The target was an Enterobacterales DUF3828 domain-containing protein: MKSLTHKLRIAFLLLFSLSFSNVSLAYESISPESVVHDFYSAYLQDKSGGNEALIKTYVSEHLAKSINDSTMCNYDSDDSIPESKLAKKCSQKHECKQEEDNYSCDWSGIWVETYVNYFTKSQDVLSSWRTNINTFDVTQKGSDSLVDVVLGNGSEPKARFKVSLKKENGSWKIISVTK

The starting design was a 94-residue minibinder: MTEAERRRKERKKLVARIMLLARKYPDDPDKFAEELIAAVGEYLEKEGAPELYAKFVEAISGVENVVIIKRKAHRFLIENSDDPEHKKNLKPIR

The site centred on two target loops, one carrying Y75 and several aspartates, the other running from T114 to V125. Binder helix 4 lay along the first and reached target Y115, while helix 5 met the second. Binder helix 1 extended from target D124 to Y103, and the binder's tail lay against target I55, I67 and D76. All structures and effects on binding described here were predicted by a model, not measured.

## Variant 1: L20A

The mutation L20A, in binder helix 1, gave a large predicted loss. Leucine had rested against target Y103, which alanine hardly reached. A tyrosine ring offers a broad surface for nonpolar packing, and a lone methyl group probably left too much of it uncovered. L20 was retained.

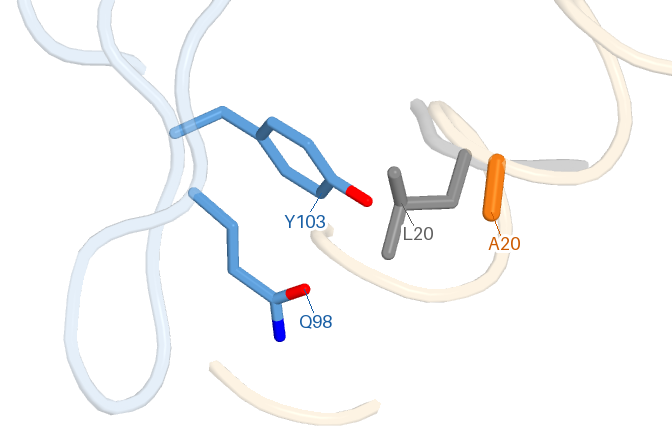
Binder L20A near target Q98 and Y103, with the old side chain gray, the new one orange and target residues blue. The close-ups each come from a single predicted structure, whose polar contacts are dashed; the text follows the consensus of the predictions, so the two can differ.

## Variant 2: R8F and R94A

Combining R8F in helix 1 with R94A at the binder's C terminus led to a predicted loss. R8 had formed a salt bridge with target D124, and R94 had paired with target D76 and D78. Phenylalanine instead lay against target V116 and Q123, while alanine found no lasting partner. Removing positive charges from beside these aspartates was a likely cause, although the cost could not be assigned to either mutation. Both arginines stayed.

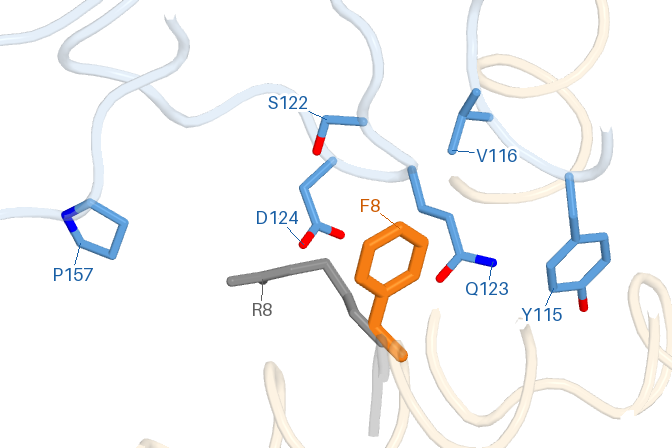
Binder R8F among target V116, Q123, D124 and their neighbours.

## Variant 3: R71L

A predicted loss followed R71L in binder helix 4, and the mutation was discarded. Arginine had hydrogen-bonded to the backbone of target M72 and D76 while touching C73, N74 and L86. Leucine preserved that packing and added target Y75, but its side chain cannot donate hydrogen bonds. Nonpolar contact apparently did not make up for them.

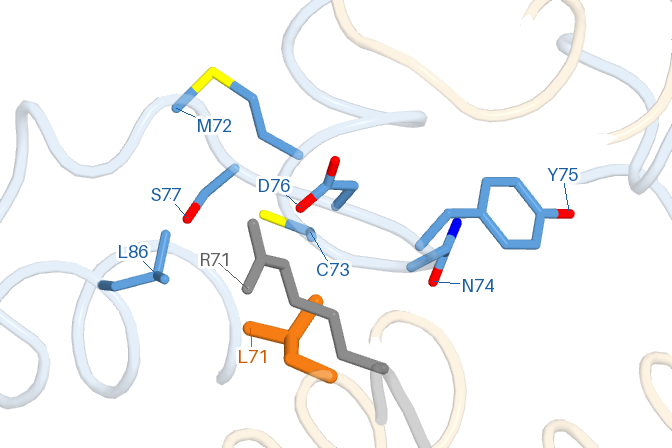
Binder R71L beside target M72 through S77 and L86.

## Variant 4: R23V

With R23V in binder helix 1, predicted binding was essentially unchanged. Arginine had only grazed target C96 and Y103, and valine likewise brushed Y103, so there seemed to be little interaction to lose. The mutation was not adopted.

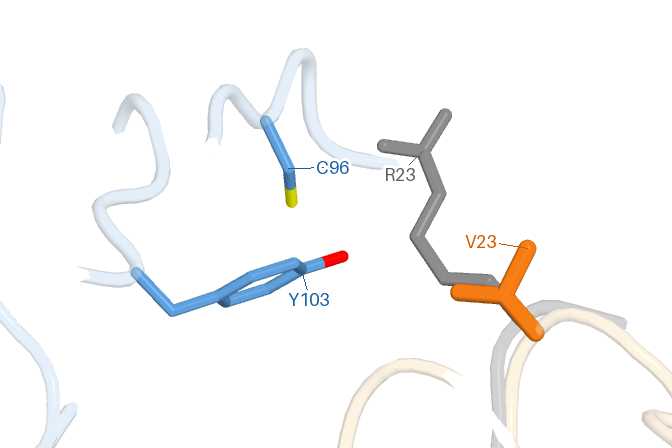
Binder R23V near target C96 and Y103.

## Variant 5: L77Y

L77Y, in binder helix 4, produced a large predicted loss and was rejected. Leucine had made only marginal contact with target Y115, and the variant could not be placed reliably on the target. The bulkier tyrosine may have disturbed local packing, but the contacts did not establish a cause.

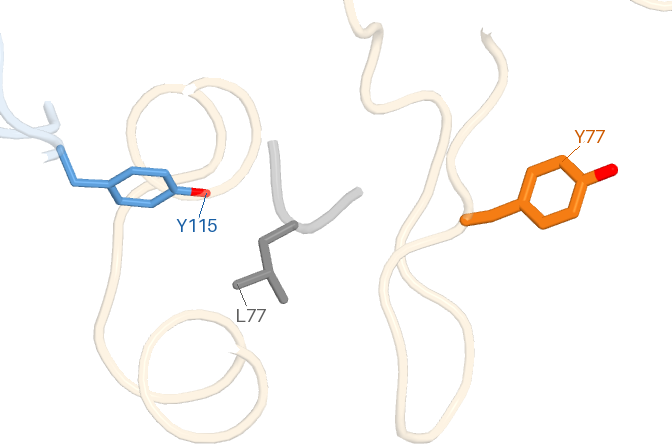
Binder L77Y near target Y115, with the variant superimposed on the earlier design's pose.

## Variant 6: K70W and I78M

Two helix 4 mutations, K70W and I78M, together brought a large predicted loss. Binder K70 had hydrogen-bonded to target N74. Binder I78 had packed against target Y75 and Y115, with a backbone hydrogen bond to the latter. The variant's binding position was too uncertain to reveal new contacts. Either a bulky ring at a polar contact or a flexible chain in place of branched isoleucine could have been responsible, and neither was kept.

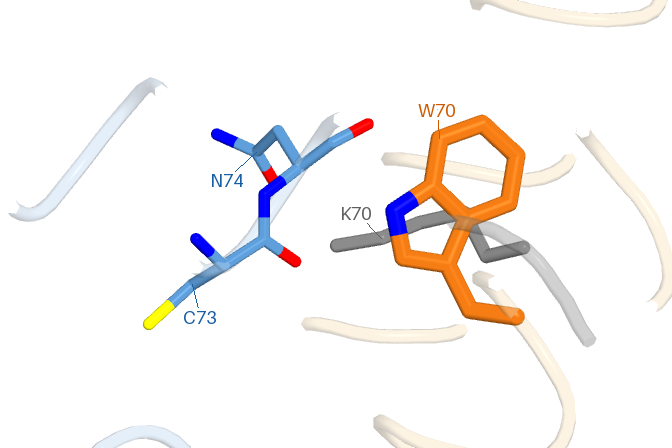
Binder K70W beside target C73 and N74.

## Variant 7: K9A

Trimming a helix 1 side chain with K9A left the prediction about level. The binder's lysine had touched target D101 without forming a salt bridge, and alanine nearly lost that contact. Although the charges were opposite, the pairing seemed to contribute little. The starting sequence remained the best design so far.

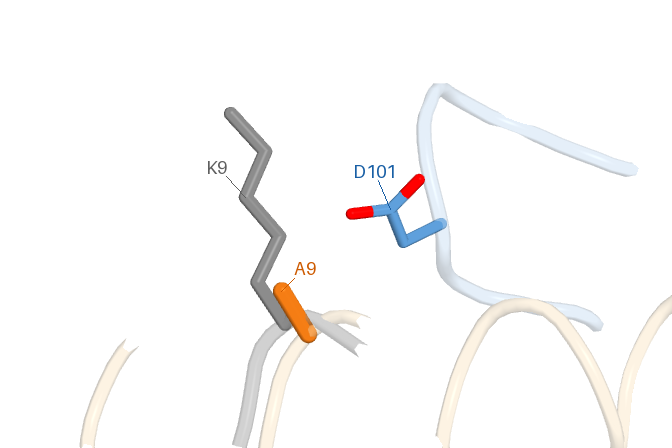
Binder K9A next to target D101.

## Variant 8: H86F

In binder helix 5, H86F yielded a predicted gain. Both histidine and phenylalanine lay against target Y115 and Q123, so the partners stayed the same while the ring became more hydrophobic, which plausibly suited the tyrosine better. Elsewhere, binder H74 acquired a hydrogen bond to target Y115, and binder P92 met target T71. This variant became the best design so far.

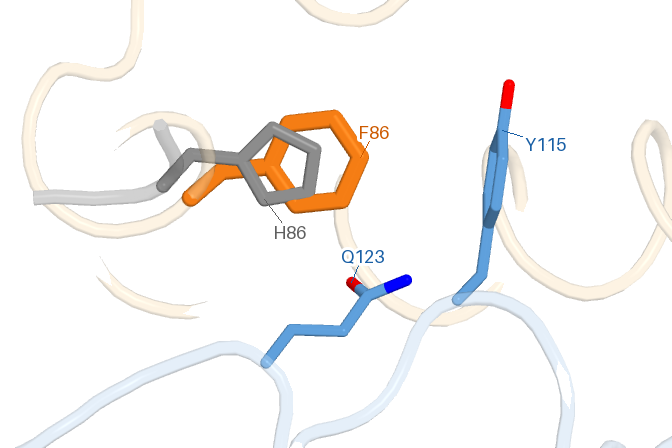
Binder H86F with target Y115 and Q123.

## Variant 9: L90F

Adding L90F to helix 5 of the H86F design resulted in a predicted loss. In that design, leucine contacted target Y115 and V116. Phenylalanine kept both and reached target Y75, but binder R75 lost its own packing against that tyrosine, and binder P92 left target T71. The larger ring may have displaced its neighbours, and it was not carried forward.

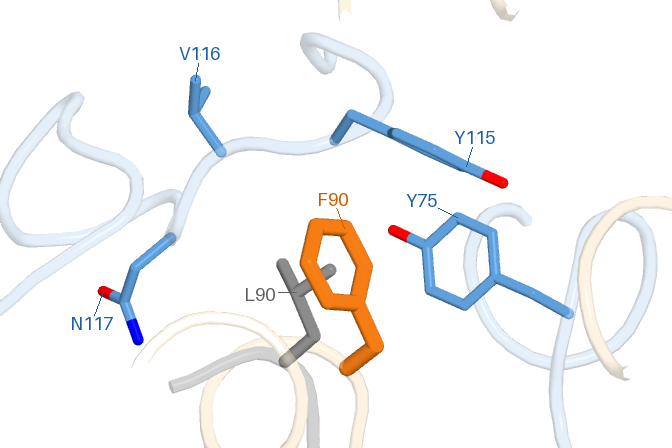
Binder L90F among target Y75, Y115, V116 and N117.

## Variant 10: N89H and L90F

Pairing N89H with L90F also gave a predicted loss against the best design so far. Binder N89 had hydrogen-bonded to target N117 and to the backbone of S122 and Q123, whereas histidine merely touched target V125. Binder F90 made the same contacts as before. Losing the hydrogen bonds was plausibly harmful, but L90F had been unfavorable alone, so the effect of N89H remained unresolved. Both were dropped.

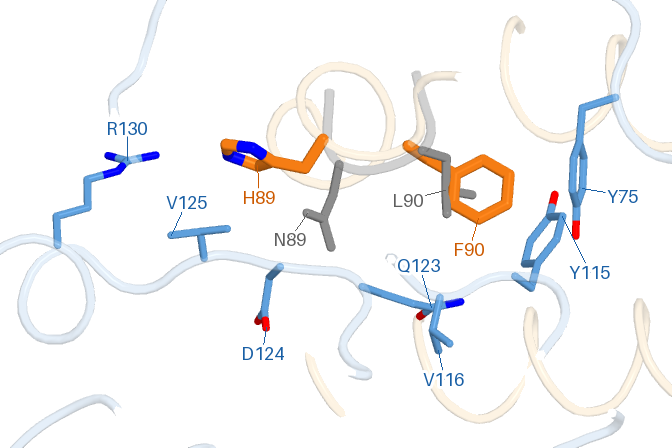
Binder N89H and L90F with target residues including Y75, Y115, Q123 and V125.

## Variant 11: L90V

A smaller residue at the same binder position, L90V, registered a predicted loss as well. Valine touched target Y75 but gave up Y115 and V116, and binder N89 no longer packed against target N117. Taken with L90F, this suggested a space fitted to leucine's length and shape. L90 stayed.

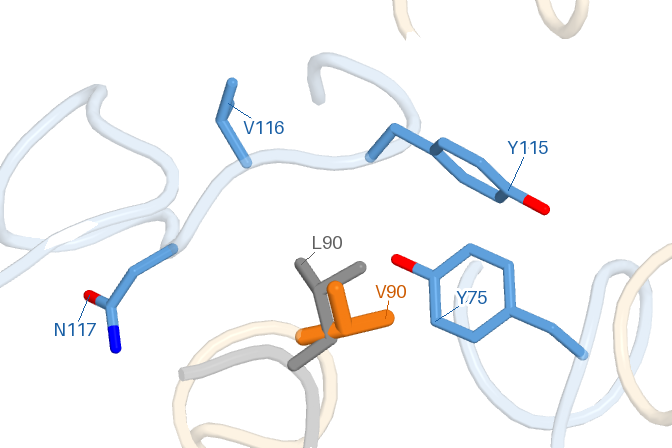
Binder L90V near target Y75, Y115, V116 and N117.

## Variant 12: V67A and H74L

V67A and H74L, both in binder helix 4, delivered a predicted gain. Alanine kept valine's contact with target C90 but not with S91, which now hydrogen-bonded to binder N65. Leucine retained histidine's packing on target N74 and Y115, lost that on Y75, and hydrogen-bonded to Y115 through its backbone.

The smaller alanine may have made room for binder N65, and leucine may have given target Y115 a better nonpolar neighbour, but neither was tested alone. Both joined H86F in the best design so far.

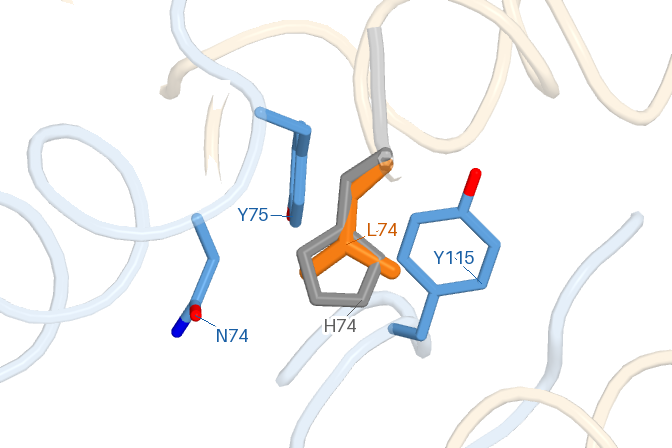
Binder H74L beside target N74, Y75 and Y115.

## Variant 13: E5Y and L77Y

On this new background, E5Y in helix 1 and L77Y in helix 4 caused a predicted loss, and neither was retained. Binder E5 had skimmed target P157, and its replacement had no stable target contact. Binder Y77, like leucine, scarcely met target Y115. Meanwhile, binder R8 lost its packing on target Q123, and binder R11 its hydrogen bond to it. The earlier result made L77Y a reasonable suspect, though E5Y could have contributed.

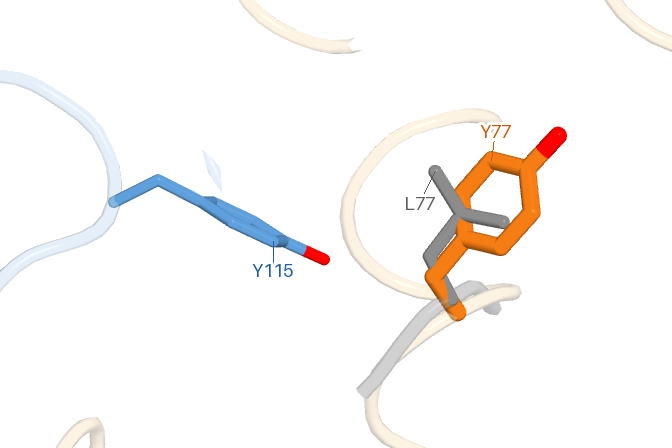
Binder L77Y alongside target Y115.

## Variant 14: L20I and N89D

The outcome of L20I in helix 1 with N89D in helix 5 was a predicted loss. Isoleucine maintained the contact with target Y103 and added Y115. Aspartate, however, held none of asparagine's interactions with target N117 and S122 through V125. It lacks the amide's hydrogen bond donor and would bring a negative charge near target D124. N89D was therefore the likelier cause, although it was not isolated. The pair was set aside.

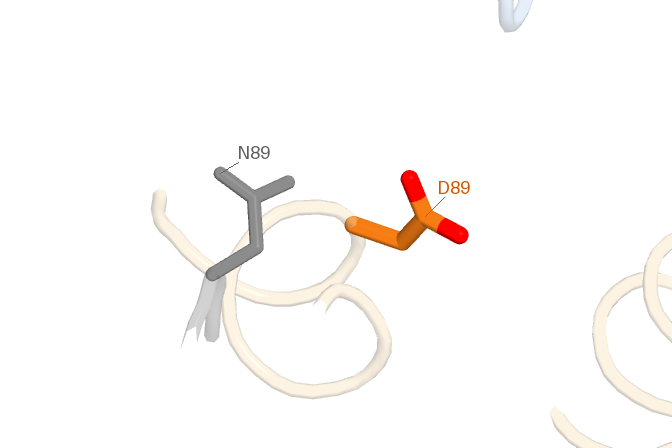
Binder N89D, with the old binder superimposed on the new pose and no target residue near enough to be drawn.

## Variant 15: K88A

K88A, in binder helix 5, made no appreciable difference to predicted binding. Lysine had formed a salt bridge with target D46, while alanine only brushed target S48 and G49. That bridge apparently added little, perhaps because water competed for both charges. K88 was left in place.

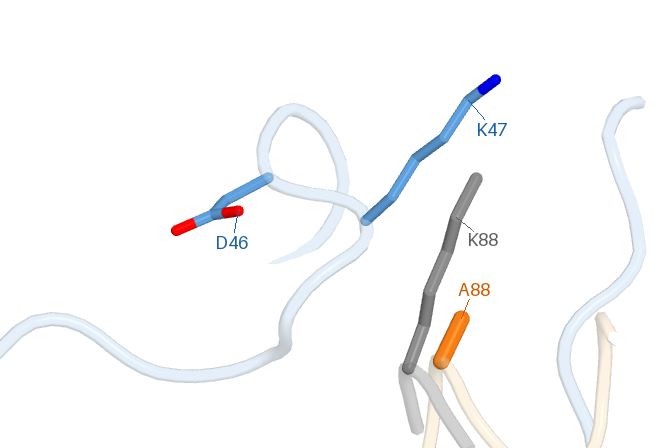
Binder K88A near target D46 and K47.

## The resulting design

The best design overall was variant 12, which carried V67A, H74L and H86F. It showed a large predicted gain over the start and had a confidently modelled interface.

Its sequence was: MTEAERRRKERKKLVARIMLLARKYPDDPDKFAEELIAAVGEYLEKEGAPELYAKFVEAISGVENVAIIKRKALRFLIENSDDPEFKKNLKPIR

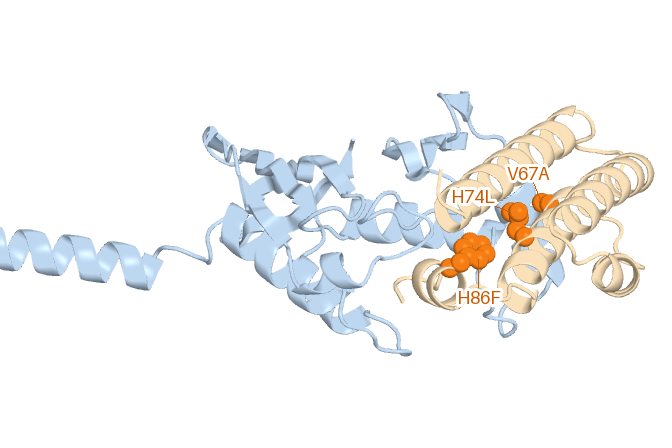
The final complex, with the target pale blue, the binder pale orange and the side chains changed by V67A, H74L and H86F as orange spheres.

The predictions favored nonpolar side chains of well-matched size around target Y115, supplied by binder L74, I78, F86 and L90. Phenylalanine at position 86 was the only gain traced to a single mutation, while L74 was favored together with a small A67 beside target C90. Binder position 90 preferred leucine to both phenylalanine and valine, and position 20 appeared to need enough bulk to cover target Y103.

Around this packing, the favored binder kept its polar contacts: R71 and N89 hydrogen-bonding to the target backbone, K70 to target N74, and R8 and R94 pairing with target aspartates. Of these, only R71 was tested alone. Binder K9, R23 and K88 tolerated the smaller residues tried. The predictions argued against tyrosine at binder position 77, against K70W with I78M, and against giving up hydrogen bonds to the target backbone for extra nonpolar contact.